Substitutions in a nanobody modelled against a betaproteobacterial surface-adhesin protein E-like domain

Target: MLGIAVCLLAAPGWANGPWEVVLETPAEVVAVDRSSLRRDTHRVSFRERRSLRGGQLDAYSQRPLREVLVKRVIDCRTRRIATLSNAVFSNDDALVEHRAVHLSDAVWKSVRQDDPVFRQVCGGS

Starting nanobody: QVQLQESGGGLVQAGGSLRLSCAASGSISGIVEMGWYRQAPGKEREFVAGITRGGSTDYADSVKGRFTISRDNAKNTVYLQMNSLKPEDTAVYYCAVDSSSTGVPLRPFELLYDYWGQGTQVTVSS

A model of the two together, with the target as the first chain:
Amino acid sequence: MLGIAVCLLAAPGWANGPWEVVLETPAEVVAVDRSSLRRDTHRVSFRERRSLRGGQLDAYSQRPLREVLVKRVIDCRTRRIATLSNAVFSNDDALVEHRAVHLSDAVWKSVRQDDPVFRQVCGGS
Amino acid sequence: QVQLQESGGGLVQAGGSLRLSCAASGSISGIVEMGWYRQAPGKEREFVAGITRGGSTDYADSVKGRFTISRDNAKNTVYLQMNSLKPEDTAVYYCAVDSSSTGVPLRPFELLYDYWGQGTQVTVSS
């Protein structure tokens, strides 16, 4: 008996959005969703996609991991960045991990002015 | 759940040294990374140093070359050796851990931190 495959519809917002690749390495491709940018004074929140190339496996299910969708916020005045959430997907599109924190609990880290994500998010006119 | 206990803070003159310790207890099997953050009055918490389960380390630019993070996996304890201390290092120092159900580091030192210690005061006098 074939089970009903609950096919998660392609994630049209992030899969079909205006993703701008900002970094490519042998381990990953990093892109910013320019349509997700939301500005509140000096802070810009946005979605980032990290497409994994390294053949990493989920430790529990042994599924190959394909990508991470991340929500981030940058304070463009002070050059600080924080992560608000992540969602990790296997190569068969299963969500294998999702974590989130409230902005008031977020932890900030300095980002270099030449950082490609910072330049993409804070460097636009 | 995870409990964190910091120790080793105090008052020290500029140029001096301190060693901070943070012991983790409780449900520690999912810990991927441990690190130190600090918060000065009127500022947001900022990254100081981190160490992954595998021993990879990272440091804020302001402390690189002066601070050393290390980990004793058998004791689930992380240490921060702080040398050549400056008045601008004055802050409450917090131990934090990142715990992950997949065990996959998303990118070292860009993590969501699930658990925090109570903090230990470090004061560097001029």
């Amino acid at each position: 008996m074939l089970g009903i495959a609950v096919c998660l519809l392609a994630a049209p917002g992030w899969a079909n959005g205006p993703w701008e690749v900002v970094l490519e390495t042998p381990a990953e491709v990093v892109a910013v969703d320019r349509s997700s940018l939301r500005r509140d004074t000096h802070r810009v929140s946005f979605r980032e996609r990290r497409s994994l190339r390294g053949g990493q496996l989920d430790a529990y299910s042994q599924r190959p991991l394909r990508e991470v969708l991340v929500k981030r916020v940058i304070d463009c005045r002070t050059r600080r960045i924080a992560t608000l959430s992540n969602a990790v997907f296997s190569n068969d599109d299963a969500l294998v991990e999702h974590r989130a924190v409230h902005l008031s609990d977020a932890v900030w880290k300095s980002v270099r002015q030449d950082d490609p994500v910072f330049r993409q998010v804070c460097g636009g006119s | 759940q995870v409990q964190l206990q910091e120790s080793g803070g105090g008052l020290v003159q500029a140029g001096g040294s301190l060693r901070l310790s943070c012991a983790a207890s409780g449900s520690i099997s999912g810990i991927v990374e441990m690190g130190w953050y600090r918060q000065a009055p009127g500022k947001e918490r900022e990254f100081v140093a981190g160490i992954t389960r595998g021993g990879s380390t990272d440091y804020a630019d302001s402390v690189k070359g002066r601070f050393t993070i290390s980990r004793d996996n058998a004791k689930n304890t992380v240490y921060l050796q702080m040398n050549s201390l400056k008045p601008e290092d004055t802050a409450v120092y917090y131990c934090a851990v990142d715990s992950s159900s997949t065990g996959v580091p998303l990118r070292p030192f860009e993590l969501l931190y699930d658990y925090w210690g109570q903090g230990t005061q470090v004061t560097v006098s001029s």

The site on this surface-adhesin protein E-like domain is mostly strand, with some adjoining loops. The nanobody's CDR3 lies across target Arg50, Val68, Arg72, Thr83 to Ser85, Glu97 and Arg99, while its framework meets target Val107 to Lys109. Numbering is sequential along each chain rather than by an antibody scheme, and every substitution is in the binder. All structures and outcomes are computed predictions, with nothing measured in a laboratory.

Trial 1 combines T102P and R107S in CDR3. Thr102 rests against target Val96 and Glu97 and hydrogen bonds to the latter; Arg107 forms a salt bridge with target Glu28 but lies near target Arg50 and Arg72. The pair is predicted to destabilize the complex. The variant cannot be placed reliably, though proline's lack of a hydroxyl and a backbone NH may matter beside Glu97.

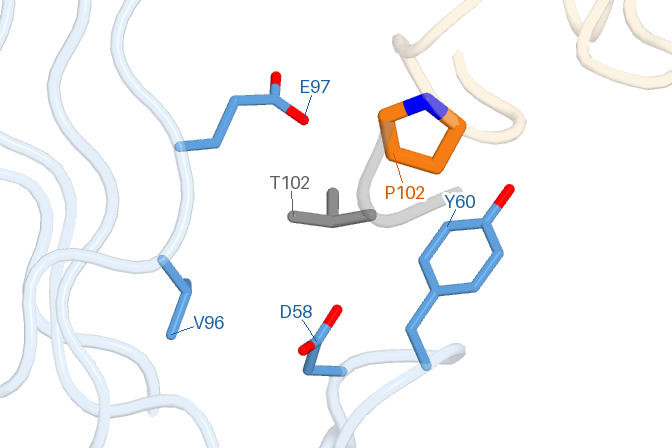
T102P near target Val96 and Glu97, with the variant laid onto the earlier pose (old side chain gray, new orange, target residues blue). Each close-up shows one of several predicted models, with close polar atoms joined by dashes; the discussion ignores those that don't recur across predictions.

Trial 2 makes D98E and R107T, changing the CDR3 residues that form salt bridges with target Arg99 and Glu28, respectively. Predicted affinity is essentially unchanged, and the starting design remains the running best. Glu98 keeps its bridge, while Thr107 only leans on target Arg50. Losing the attraction to Glu28 may be offset by removing a positive charge from beside the target's arginines.

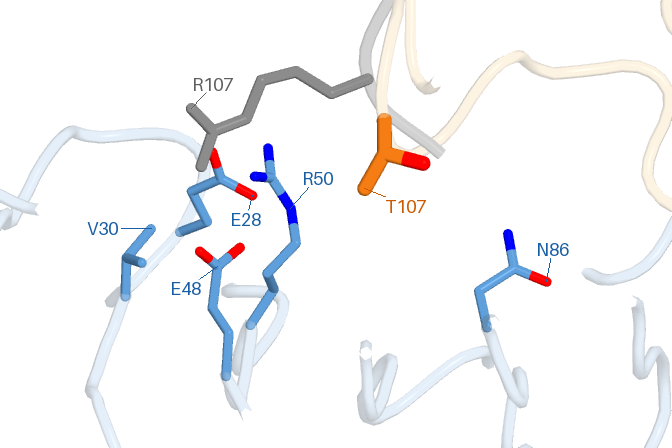
R107T with target Glu28, Glu48 and Arg50.

Trial 3 tests S101T and L106D. Ser101 hydrogen bonds to target Glu97, and Leu106 sits against target Val68. The variant comes out level in the prediction and is not kept. Thr101 preserves the hydroxyl and the bonding, whereas Asp106 merely grazes target Arg50, suggesting that the Val68 contact contributes little at this stage.

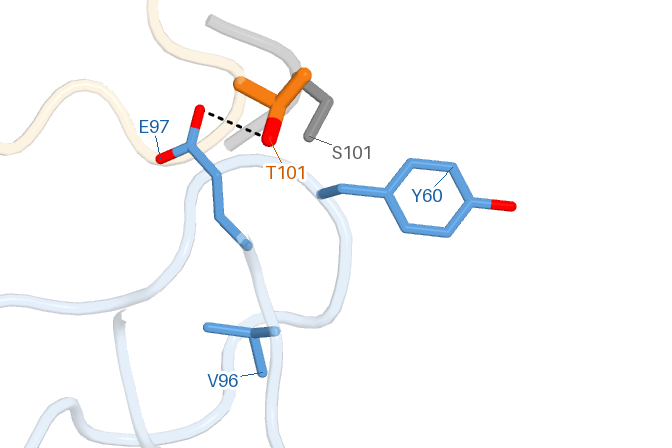
S101T with target Tyr60, Val96 and Glu97.

Trial 4 introduces V104L and L112W. Val104 touches target Leu65, and Leu112 lies on a patch formed by target Thr83, Leu84, Ser85, Arg99 and Val101. The calculation shows no clear preference, so neither is adopted. The variant's pose is too uncertain to show whether the larger side chains fit.

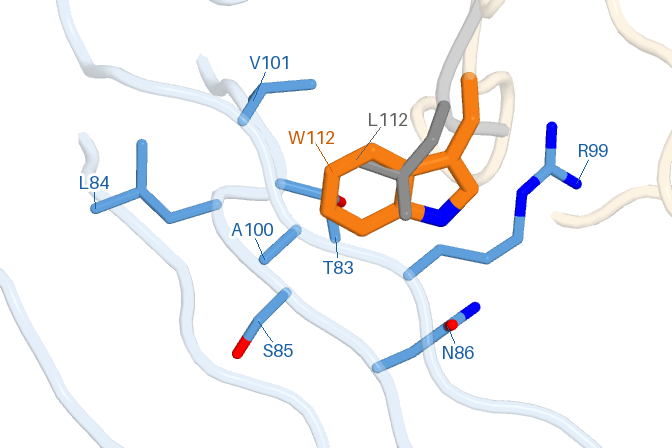
L112W with target Thr83 to Asn86 and Arg99 to Val101.

Trial 5 pairs S101R with P105V. Ser101 bonds to target Glu97, while Pro105 only brushes target Gln56. Predicted affinity is higher, and both substitutions enter the running best. Arg101 keeps the backbone bond to Glu97, forms a salt bridge with target Asp58, lies against target Tyr60 and Val96, and bonds to the Val96 backbone. Its length and charge plausibly suit this acidic, partly aromatic corner. Val105 has no consistent contact, but could contribute by altering the loop's shape.

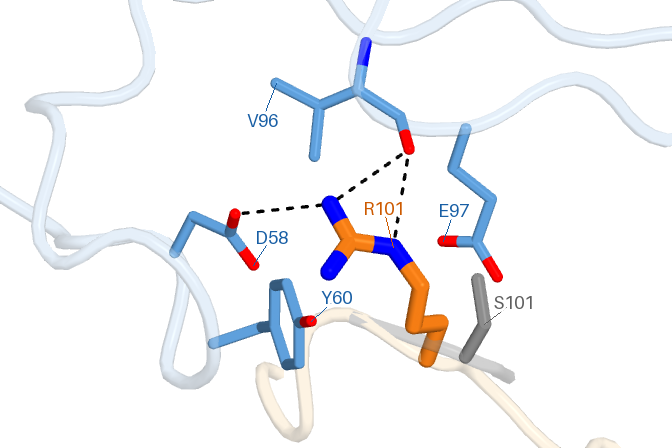
S101R with target Asp58, Tyr60, Val96 and Glu97.

Trial 6 makes R107S and F109Y. Arg107 pairs with target Glu28, and Phe109 has only marginal contact with target Lys109. This variant is disfavored by the calculation and set aside. Ser107 hardly reaches target Arg50 and Arg72, while Tyr109 makes backbone hydrogen bonds with target Arg72 and Thr83 and nestles against target Ile81, Val111 and Asp115. Given those gains, the lost arginine is the likelier cost.

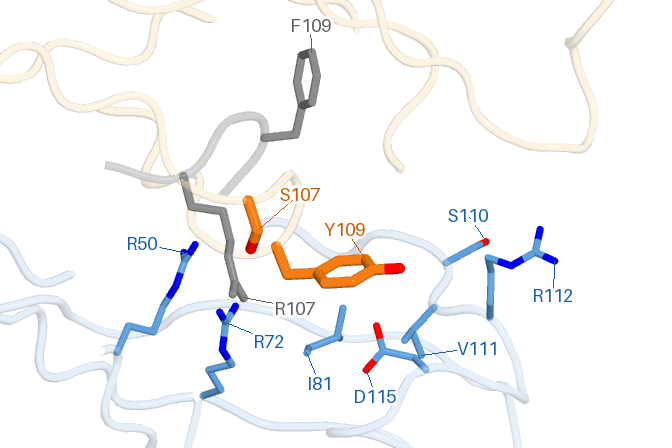
F109Y and R107S near target Arg50, Arg72, Ile81 and Asp115, with the old binder laid onto the new pose.

Trial 7 tests R107Y and L111W. Arg107 again starts from its bridge to target Glu28, and Leu111 skims target Val107. The combination is expected to hurt and is dropped. Tyr107 makes only glancing contact with target Glu48, Arg50 and Val70, and Trp111 still just skims Val107. The added rings apparently supply no packing to replace the salt bridge.

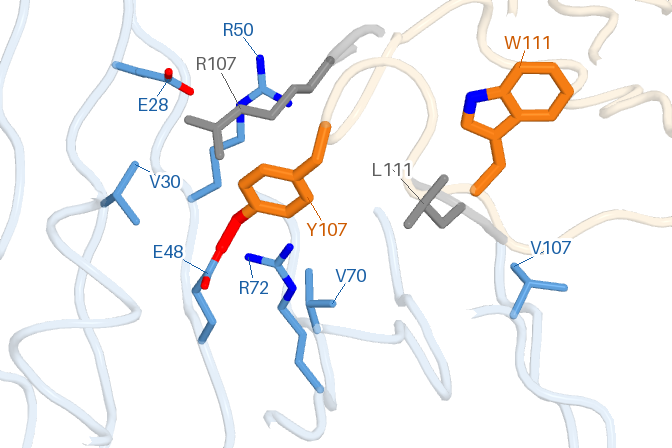
R107Y and L111W with target Glu28, Arg50, Arg72 and Val107.

Trial 8 combines V104A and F109Y. Val104 now rests on target Gln56, and Phe109 grazes target Lys109. The pair is predicted to stabilize the complex and is carried forward. Ala104 largely withdraws from Gln56, while Tyr109 lies against target Arg72 and Lys109 and makes a backbone hydrogen bond with target Thr83. An aromatic ring suits such long, basic side chains. The contrast with trial 6 suggests that R107S is costly, that V104A helps, or both.

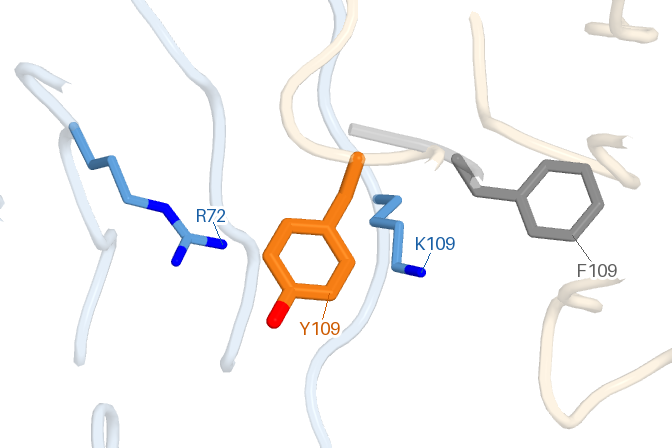
F109Y with target Arg72 and Lys109.

Trial 9 introduces R101S and L111V. Arg101 engages target Asp58, Tyr60 and Glu97, while Leu111 lightly touches target Val107. Predicted affinity is lower, so the running best stands. Ser101 hydrogen bonds to target Asp58 and Ala59 and still meets Tyr60, but the salt bridge is gone, and Val111 has no lasting contact. Together with trial 5, this points to a preference for arginine at 101, although neither trial isolates it.

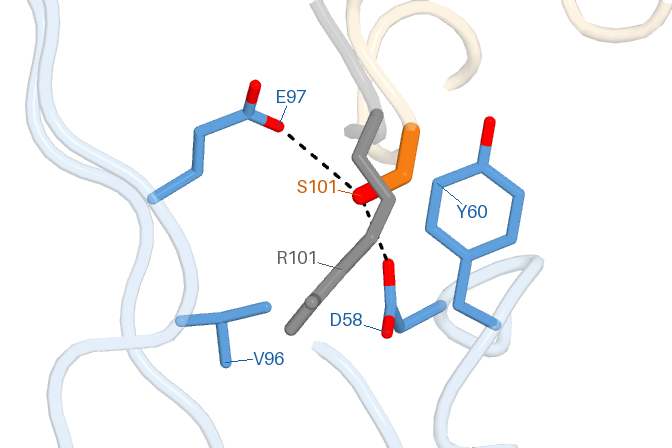
R101S with target Asp58, Tyr60, Val96 and Glu97.

Trial 10 pairs T102S with E110Q. Thr102 touches target Val88 and Val96 and bonds to Glu97. Glu110, in the current model, forms a salt bridge with target Arg50 and contacts Val70 and Asn86, but sits near target Glu48. The variant comes out ahead in the prediction and becomes the running best. Ser102 retains the Val88 contact and a bond to Glu97, Gln110 makes a backbone hydrogen bond with target Thr83, and binder Leu106 gains contact with Arg50. A neutral amide may suit this mixture of charges better than an acid does.

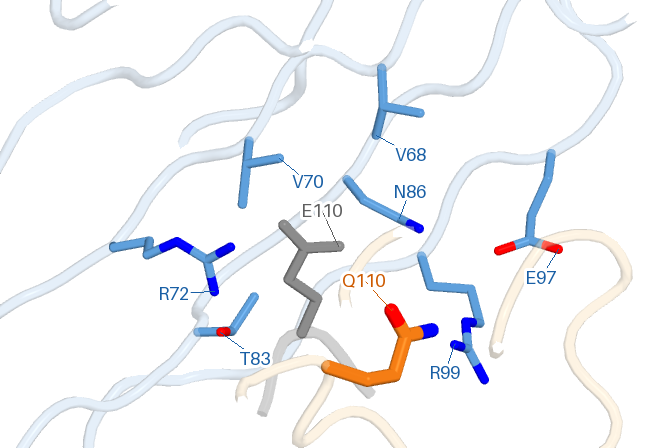
E110Q with target Val70, Arg72, Thr83 and Asn86.

Trial 11 makes R107S and L112F. Arg107 by now only brushes target Arg50, while Leu112 covers target Thr83, Ser85, Asn86, Arg99 and Val101. The calculation strongly disfavors the pair, which is discarded. Ser107 bonds to target Arg72 and Phe112 spreads onto target Leu84 and Ala100, but binder Ser102 loses target Val88, and binder Val105 and Leu106 lose Arg50. Either substitution could be displacing the rest of the loop.

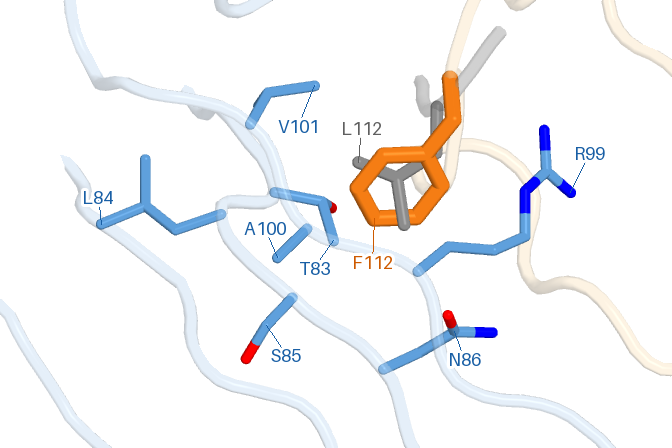
L112F with target Thr83 to Asn86 and Arg99 to Val101.

Trial 12 tests T52S in CDR2 and S99N in CDR3. Neither original residue has a persistent target contact. Predicted affinity is much lower, and neither change is kept. Ser52 stays clear of the target and Asn99 only grazes target Glu97 and Arg99, yet framework Glu44 loses target Arg43 and Trp108, and framework Arg45 loses target Val107. The local contacts do not explain this; an indirect effect on loop shape is possible.

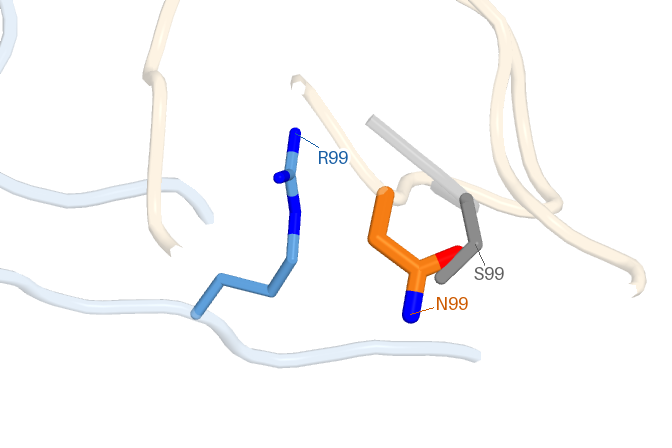
S99N with target Arg99.

Trial 13 combines R107S and Q110D. Arg107 is in slight contact with target Arg50, and Gln110 has its backbone bond with target Thr83. The variant falls far behind in the prediction and is not adopted. Ser107 makes little contact. Asp110 forms salt bridges with target Arg50 and Arg72, but framework contacts with target Val107 and Trp108 are lost. The new charge pairs may come at the price of a shifted binder, although R107S could also be responsible.

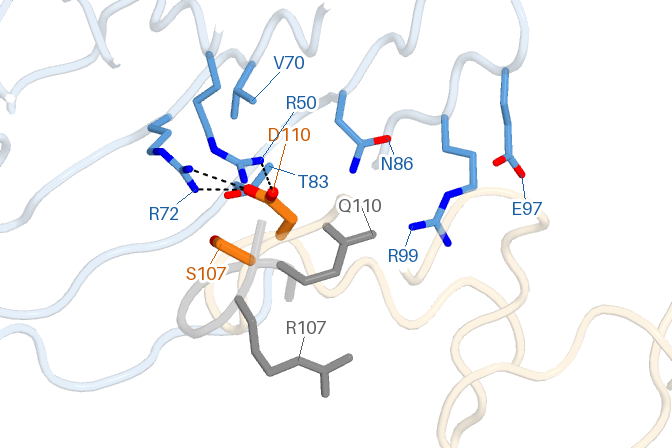
Q110D and R107S with target Arg50, Arg72, Thr83 and Asn86.

Trial 14 introduces S102N and L106F. Ser102 contacts target Val88 and Glu97, and Leu106 lies against target Arg50, Val68 and Val70. Together they are expected to hurt considerably, leaving the running best unchanged. Asn102 adds bonds to target Asp58 and Ala59, while Phe106 trades Arg50 and Val70 for target Asn86 and Val88. Binder Val105 also loses its backbone bond with Arg50, so the larger side chains may pull the loop out of position.

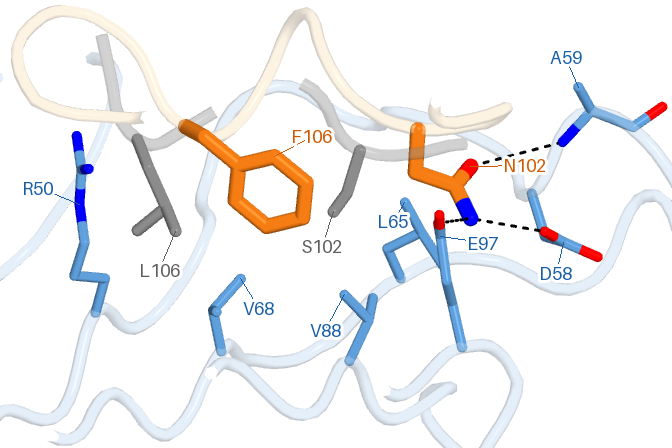
S102N and L106F with target Arg50, Asp58, Val68, Val88 and Glu97.

Trial 15 makes Q110N and L112N. Gln110 bonds with target Thr83, and Leu112 occupies the patch between target Thr83 and Val101, with a backbone bond to Arg99. The pair is predicted to destabilize the complex severely and is dropped. No dependable pose emerges, but burying a polar amide in place of leucine is a plausible cost.

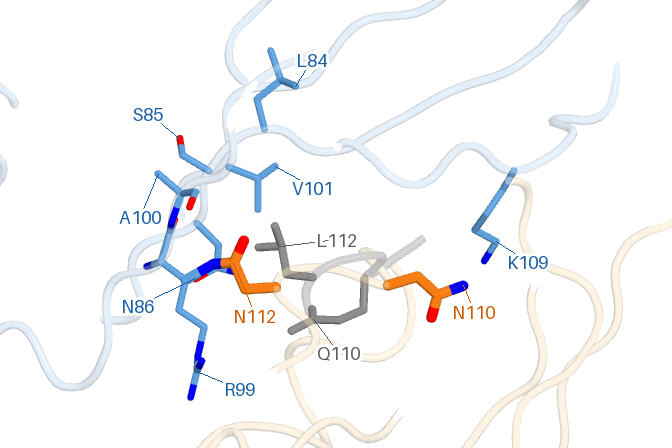
L112N and Q110N with target Ser85, Asn86, Arg99 and Val101.

The overall best design comes from trial 10 and carries S101R, T102S, V104A, P105V, F109Y and E110Q. It is far ahead of the start in the prediction, although its modelled interface is only moderately certain.

Final nanobody: QVQLQESGGGLVQAGGSLRLSCAASGSISGIVEMGWYRQAPGKEREFVAGITRGGSTDYADSVKGRFTISRDNAKNTVYLQMNSLKPEDTAVYYCAVDSSRSGAVLRPYQLLYDYWGQGTQVTVSS

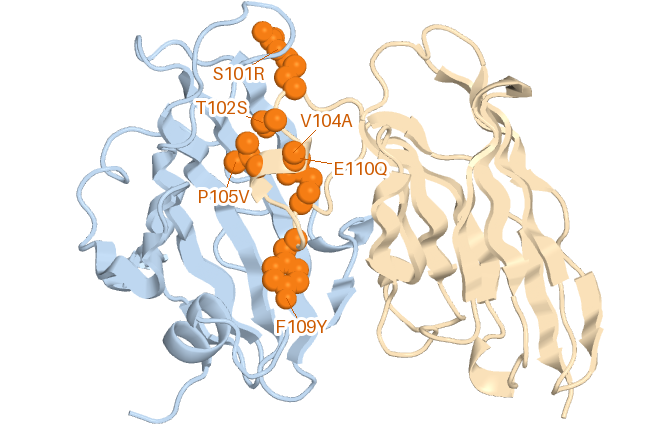
The final complex, with the target pale blue, the binder pale orange and side chains that differ from the start as orange spheres.

The predictions favor a binder that holds the target with both framework and CDR3. Binder Tyr37, Arg45, Phe47 and Trp116 gather around target Val107 to Lys109, while binder Glu44, Glu46 and Asp58 pair with target Arg43, Arg80 and Lys109, respectively. In CDR3, the favored pattern has acids at 98 and 114 for target Arg99, arginine at 101 for target Asp58 and Tyr60, and a small hydroxyl residue at 102 for target Glu97. It also has leucines at 106 and 112 on the strand surface, tyrosine at 109 near target Ile81 and Lys109, and neutral glutamine at 110.

Because substitutions come in pairs, these single-position preferences are inferences. Every variant with serine at 107 is disfavored, even when Arg107 makes little contact, although threonine there is tolerated in an early pairing. The predictions also argue for caution with aspartate at 110, asparagine or phenylalanine at 112, enlarging 102 and 106 together, and changing 52 and 99 together. New local contacts tend not to be favored when the framework or the rest of CDR3 loses its hold.